Editing a minibinder against a putative bacterial acetyltransferase

A methionine, set in a β-strand and ringed by charged and polar residues, marks the site on this putative bacterial acetyltransferase where an 87-residue minibinder is modelled. Every structure and outcome here comes from computation, and none from a laboratory measurement.

Target sequence: MPSESASPSSLEFVRIEFQSDLYRQAIALRHAVLRQPLGLAFSSTQIAAEHDQLHFGMLGGNALLACVSVMLVSPQKAKIRQMAVDATLQGRGIGSDLVSRVELELKTMGVQCIELHAREVARRFYERLGYAVTGEPFTEVTLPHIKMTKTIVTC

Starting binder: GTISKKSLIEILDILGYYMDPKDKKEIKKEALKAVKKKDYKKIQKLLIKAVNKADPEQFSYYRNKLLKYAKEGDFEKFGGLAANFAD

This is the structural model for those sequences.
Amino acid sequence: MPSESASPSSLEFVRIEFQSDLYRQAIALRHAVLRQPLGLAFSSTQIAAEHDQLHFGMLGGNALLACVSVMLVSPQKAKIRQMAVDATLQGRGIGSDLVSRVELELKTMGVQCIELHAREVARRFYERLGYAVTGEPFTEVTLPHIKMTKTIVTC
Amino acid sequence: GTISKKSLIEILDILGYYMDPKDKKEIKKEALKAVKKKDYKKIQKLLIKAVNKADPEQFSYYRNKLLKYAKEGDFEKFGGLAANFAD
């Protein structure tokens, strides 16, 4: 039987400070996964506007392997955005682990509802994490997207 | 400042996800007329209207920033912040 090839304990869940070295790695990862395949890039004003968002990632050694950003858009509602996992490491549960850890952080902050605009190809990923479709499909960043939400509460 | 037709449409499409479709259609129609006339003061007023017509629960902590940038005519900062709601 094959042995486990990766250990979850070798990956570190981290908070990423705006404009840190890890933040620059996050921008590079997001570009490679989300924009470069479409021939698009992030504008400087779009990046600058992220200064008051929460940024998280999964770190392996010195390399940022996955990242996500969170906007606190109202008192009890957050929006997850810019989810990216290193293309060579997809399918290993890293993205689901990152999202689950972010949800725990947001619960401690009093967040009760999370929303996101999922690319259609990522819909099932979020469904397996308990997100539900709450809108009609639409085009965003040249690709089909769908709004999904999840209620998270502390019991 | 000034804004291209393409950038204005992108901004209004983003904000339009958060407002009544009738309001979206009306504002886009007036914005297209204003950009053809290079009436950037009218565009400022239309962006303020769009923020005010959008669901306040969706913009809560960011609403005042969007209003500030629109009132200043800072279309680049307005567009940059608005784009965060599409990503």
């Amino acid at each position: 039987m094959p042995s486990e090839s990766a250990s979850p304990s070798s990956l570190e869940f981290v908070r990423i400070e705006f404009q840190s070295d890890l933040y620059r790695q996050a921008i590079a990862l997001r570009h490679a996964v989300l924009r470069q395949p479409l021939g698009l890039a992030f504008s400087s004003t779009q990046i600058a506007a992220e200064h008051d968002q929460l940024h998280f990632g999964m770190l392996g050694g010195n390399a940022l392997l996955a990242c996500v950003s969170v906007m606190l858009v109202s008192p009890q509602k957050a929006k997850i955005r810019q989810m990216a996992v290193d293309a060579t490491l997809q399918g290993r549960g890293i993205g689901s682990d990152l999202v689950s850890r972010v949800e725990l952080e947001l619960k401690t902050m009093g967040v009760q509802c999370i929303e996101l605009h999922a690319r259609e190809v990522a819909r099932r990923f979020y469904e397996r994490l308990g997100y539900a479709v709450t809108g009609e499909p639409f085009t965003e960043v040249t690709l089909p997207h769908i709004k999904m939400t999840k209620t998270i509460v502390t019991c | 400042g000034t804004i291209s037709k393409k950038s204005l449409i992108e901004i209004l499409d983003i904000l339009g996800y958060y407002m009544d479709p009738k309001d979206k259609k009306e504002i886009k129609k007036e914005a297209l007329k204003a950009v053809k006339k290079k009436d950037y003061k009218k565009i400022q007023k239309l962006l303020i209207k769009a923020v005010n017509k959008a669901d306040p629960e969706q913009f809560s902590y960011y609403r005042n920033k969007l209003l500030k940038y629109a009132k200043e005519g800072d279309f680049e900062k307005f567009g940059g912040l608005a784009a965060n709601f599409a990503d």

Each variant makes a single edit to the binder and is compared with the incumbent, the best design so far. Target residues are labelled as such, and all others belong to the binder.

1. Q: Loop residue Y62 hydrogen-bonds to target D52 and lies against target D52, M71 and V73. What does Y to L at position 62 do? A: It is predicted to diminish binding severely, and the starting design remains the incumbent. The variant cannot be placed reliably on the target. Leucine is still hydrophobic, but probably cannot replace both the ring's broad surface and its hydroxyl.

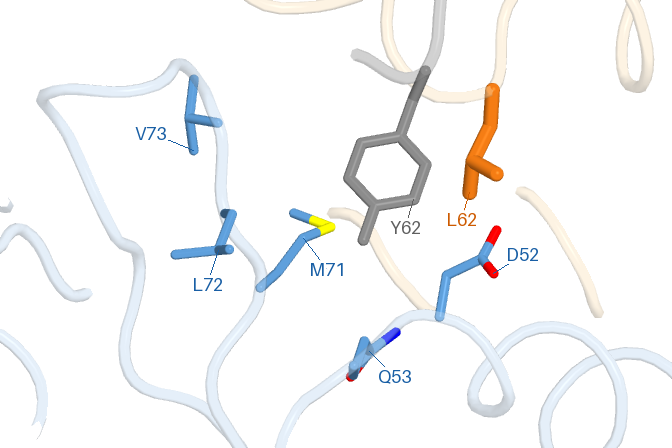
Y to L at position 62, with the old side chain in gray, the new one in orange and target D52, M71 and V73 in blue. Dashes in these pictures mark polar contacts in a single prediction; the description keeps to bonds found in a majority of the models.

2. Q: Q58, in the same loop, only grazes target V73, K77, E115 and K147. How does Q to Y at position 58 fare? A: The edit is predicted to boost binding, and Y58 joins the incumbent. It rests against target V73, K77 and E115 and hydrogen-bonds to that glutamate, as Y18 now does too. The ring likely fills space that glutamine leaves open while presenting a hydroxyl to the acid.

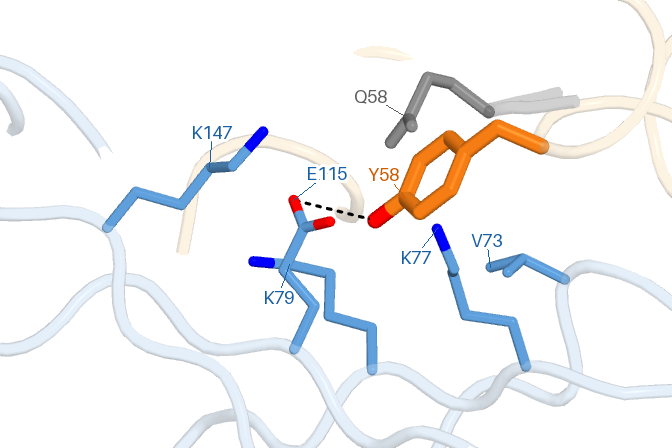
Q to Y at position 58, beside target V73, K77 and E115.

3. Q: L81, in helix 5, touches target A49. What follows from L to N at position 81? A: This is predicted to be very damaging and is dropped. N81 still touches the alanine, and Y17 gains contact with target H117, but the hydrogen bonds from Y18 to target E115 and from Y62 to target D52 disappear. The local contact explains little; a polar side chain may unsettle how the helix sits.

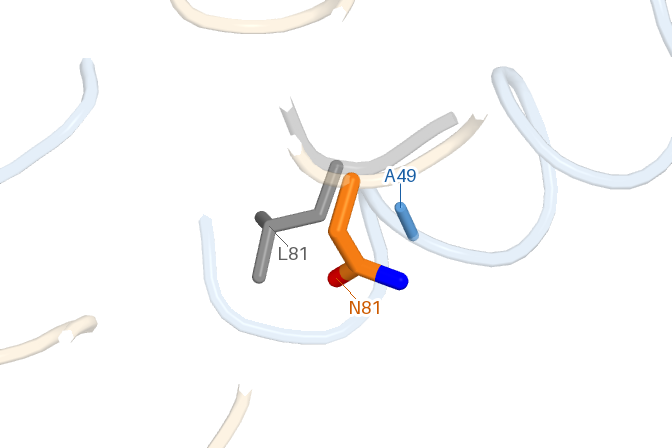
L to N at position 81, next to target A49.

4. Q: F85, also in helix 5, leans on target M71 while its backbone hydrogen-bonds to target K79. What is the effect of F to D at position 85? A: Binding is predicted to diminish sharply, so F85 stays. No dependable arrangement of the complex emerges. A small, charged side chain is presumably a poor substitute for a large ring against methionine.

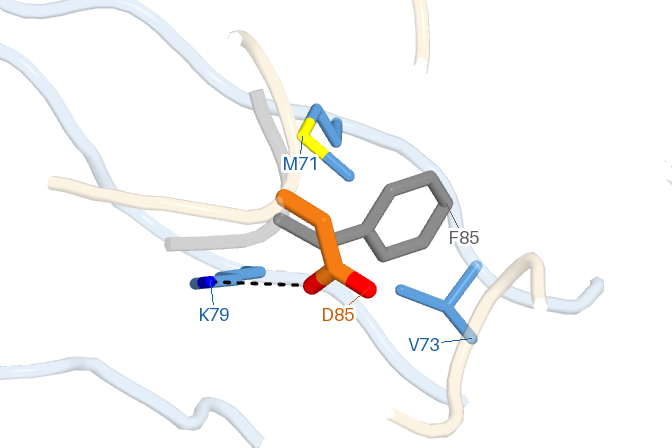
F to D at position 85, near target M71, V73 and K79.

5. Q: With F85 again covering target M71, what about F to V at position 85? A: Valine is also predicted to be highly damaging and is set aside. The binder's placement is again uncertain. Hydrophobic character alone seems insufficient: valine is much shorter than phenylalanine, and its β-branching suits helices poorly.

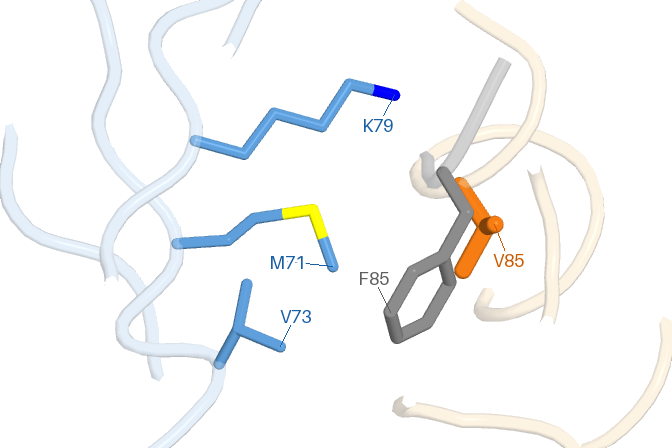
V in place of F at position 85, with target M71, V73 and K79.

6. Q: Y62 hydrogen-bonds to target D52 and contacts target M71. How does Y to Q at position 62 compare? A: A steep fall in binding is predicted, and the incumbent stands. Q62 keeps the hydrogen bond but gives up the packing. Y61 loses its backbone bond to target V73, and Y18 its bonds to target E115 and H117. The ring's bulk probably helps seat the whole loop.

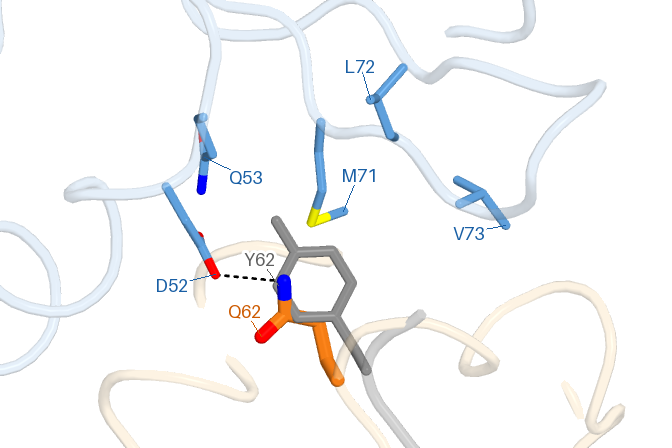
Y to Q at position 62, among target D52, M71 and V73.

7. Q: The C-terminal D87 forms salt bridges with target R35 and R81 and hydrogen-bonds to target Q46 and Q82. What comes of D to E at position 87? A: It is predicted to be advantageous, and E87 is carried forward. Its salt bridges are now with target R35 and R119. It hydrogen-bonds to target H145, touches target V141, and bonds through its backbone to target Q82 and E140. The A86 backbone also gains a bond to target K79. The extra methylene appears to let the same charge reach a better set of partners.

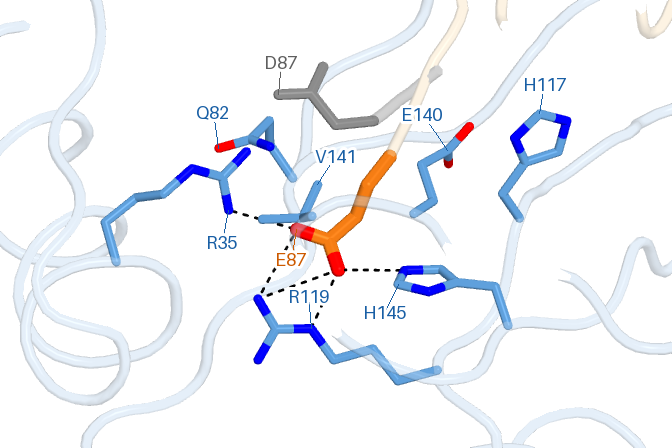
D to E at position 87, with target R35, R119, V141 and H145.

8. Q: Y58 lies along target V73, K77 and E115 and hydrogen-bonds to the last. What does Y to N at position 58 bring? A: The edit is predicted to diminish binding, so tyrosine is retained. N58 hydrogen-bonds to target K77, and the E57 backbone to target S74, but the ring's contacts are gone. As with the original glutamine, an amide seems to cover this patch less well.

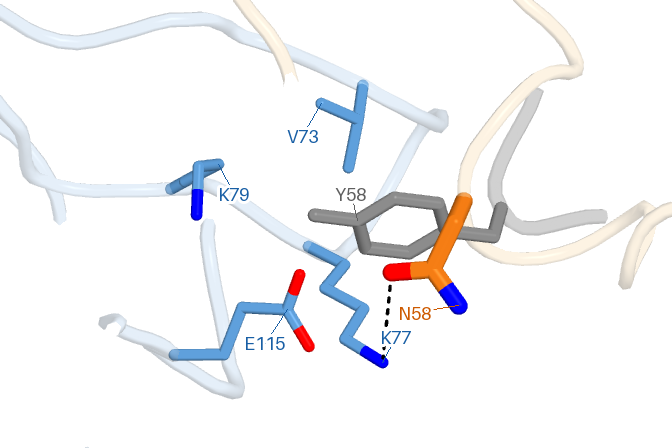
Y to N at position 58, alongside target V73, K77 and E115.

9. Q: E76, in helix 5, hydrogen-bonds to target T45 through its backbone. What happens with E to R at position 76? A: The charge reversal is predicted to be tolerated, with no clear gain, and the incumbent keeps E76. R76 preserves the bond and adds side-chain contact with the threonine. A backbone interaction plausibly cares little about the side chain's charge.

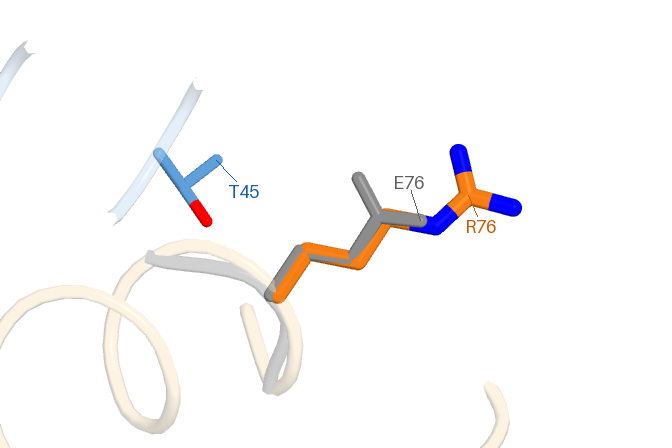
E to R at position 76, beside target T45.

10. Q: Y17, in helix 1, contacts target F138 and K147. How does Y to R at position 17 turn out? A: Arginine is predicted to boost binding and enters the incumbent. It still lies against target F138, and adds a hydrogen bond to the backbone of target T139 and a salt bridge with target E140. Y18 picks up the contact with target K147. Arginine likely suits this spot because its long stem can cover a ring while its charged tip reaches an acid.

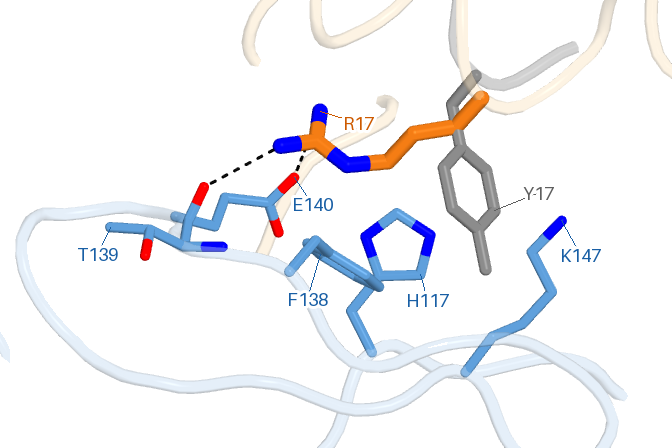
Y to R at position 17, near target F138, T139 and E140.

11. Q: F85 still meets target M71 with its ring and target K79 with its backbone. What results from F to L at position 85? A: The prediction is that binding diminishes greatly, and the variant is discarded. L85 keeps both interactions, yet Y18 loses its hold on target E115 and H117. The local contacts do not explain so large a drop. Taken with aspartate and valine, it suggests that the ring's size and flat shape help position the binder.

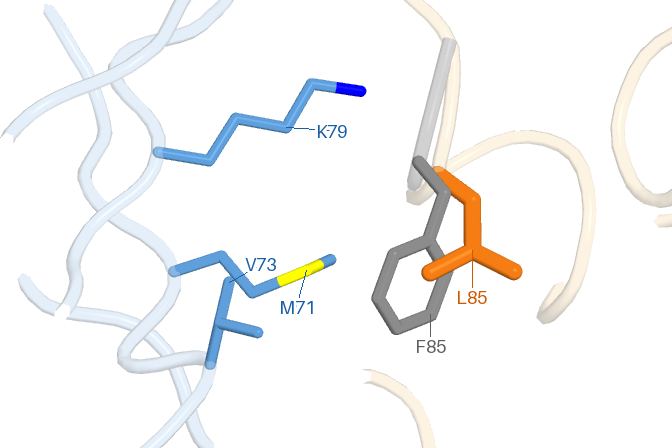
F to L at position 85, with target M71, V73 and K79.

12. Q: Loop residue S60 makes a backbone-to-backbone hydrogen bond with target V73. What does S to A at position 60 change? A: Binding is predicted to stay about level, and S60 remains. Alanine keeps the bond and touches target S74. The serine hydroxyl appears dispensable, since the main chain makes the link.

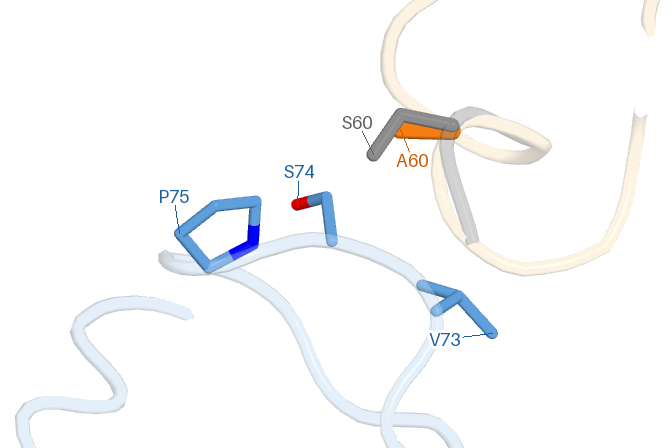
S to A at position 60, next to target V73, S74 and P75.

13. Q: Y18, in helix 1, hydrogen-bonds to target E115 and H117 and rests against target E115 and K147. What is expected of Y to M at position 18? A: It is predicted to be damaging and is not adopted. M18 finds no lasting contact with the target. A flexible side chain without a hydroxyl probably has little to offer these polar residues.

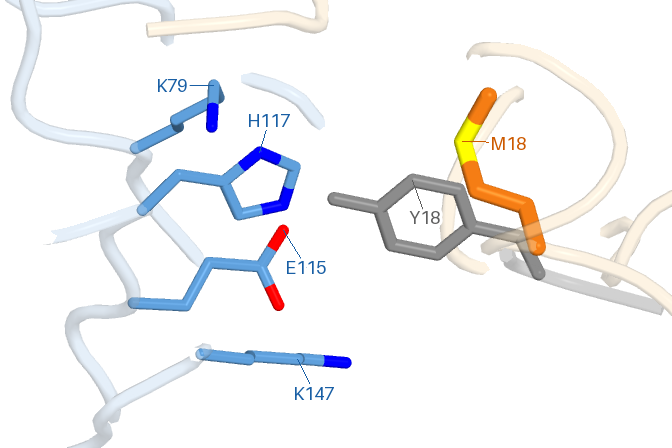
Y to M at position 18, facing target E115, H117 and K147.

14. Q: L81 sits against target A49. How does L to H at position 81 perform? A: Histidine is predicted to diminish binding heavily, so leucine stays. H81 still touches the alanine, but N84 loses its bond to the backbone of target Q46, and Y18 no longer rests against target E115 and K147. As with asparagine, the damage shows up elsewhere, hinting that a nonpolar residue here keeps the binder properly seated.

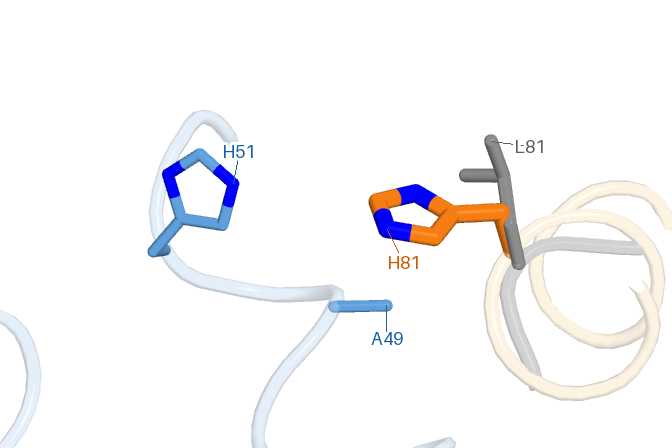
L to H at position 81, close to target A49 and H51.

15. Q: N84, in helix 5, hydrogen-bonds to target Q53, R81 and the backbone of Q46, and contacts target M71. What follows from N to I at position 84? A: Severe damage to binding is predicted, and the edit is rejected. I84 touches target A49 and M71 and keeps a backbone bond to target R81, which the E87 backbone now also reaches. The side-chain hydrogen bonds vanish, however, and Y18 slips from target E115 and K147. Isoleucine likely leaves unsatisfied the polar groups that the amide, as both donor and acceptor, can serve.

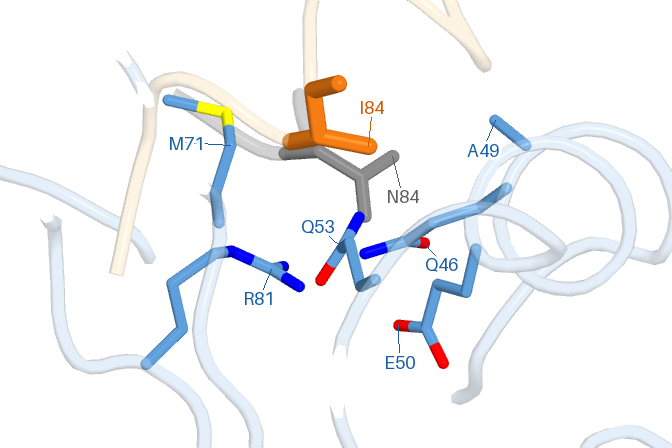
N to I at position 84, among target Q46, Q53, M71 and R81.

16. Q: K65, in helix 4, hydrogen-bonds to target H51 and forms a salt bridge with target D52. What does K to P at position 65 do? A: Proline is predicted to be tolerated, though no better, and K65 is kept. P65 makes no persistent target contact. The E87 backbone gains a bond to target R35, while the A86 backbone loses its bond to target K79. The lysine's interactions may be worth little, as is common for salt bridges exposed to water.

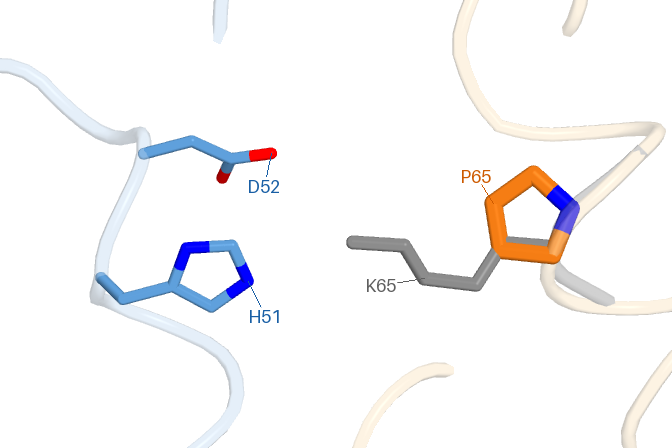
K to P at position 65, near target H51 and D52.

17. Q: Y62 bonds to target D52 and covers target M71 and V73. What is the outcome of Y to E at position 62? A: The edit is predicted to be strongly damaging, leaving the incumbent unchanged. E62 puts a negative charge beside target D52. Y61 loses its backbone bond to target V73, and Y18 its contact with target K147. Repulsion probably compounds the loss of the ring, a loss shared with the leucine and glutamine variants.

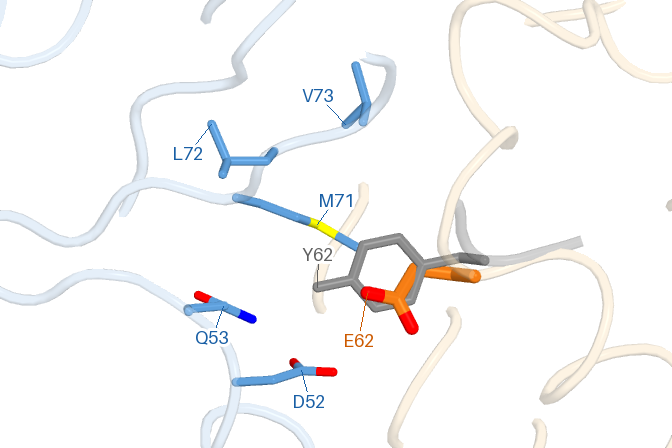
Y to E at position 62, with target D52, M71 and V73.

The best design is that of variant 10, which combines Q to Y at position 58, D to E at position 87 and Y to R at position 17. Its complex is modelled with confidence, and it is predicted to bind far better than the starting design.

Final binder: GTISKKSLIEILDILGRYMDPKDKKEIKKEALKAVKKKDYKKIQKLLIKAVNKADPEYFSYYRNKLLKYAKEGDFEKFGGLAANFAE

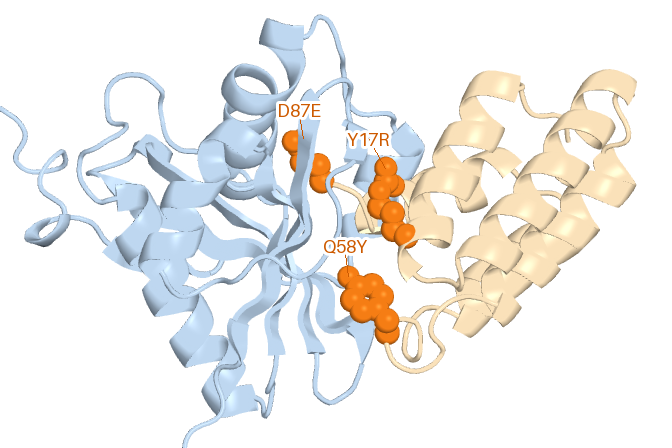
The final complex, with the target in pale blue, the binder in pale orange and the side chains that differ from the start as orange spheres.

The predictions favor a binder that covers target M71 with aromatic rings at positions 62 and 85, the former a tyrosine that also reaches target D52. Position 84 needs a hydrogen-bonding side chain such as asparagine, and position 81 does best with nonpolar leucine. Around this core, they favor tyrosines at 18 and 58 facing target E115, arginine at 17 spanning target F138 and E140, and glutamate at 87 reaching target R35 and R119. Y61 also lies along the strand bearing target V73, but its side chain is untested.

Positions 60, 65 and 76 look permissive for the substitutions tried. The predictions argue against replacing the rings at 18, 58, 62 or 85 with non-aromatic side chains, making 81 polar or 84 hydrophobic, and placing an acid at 62 beside target D52.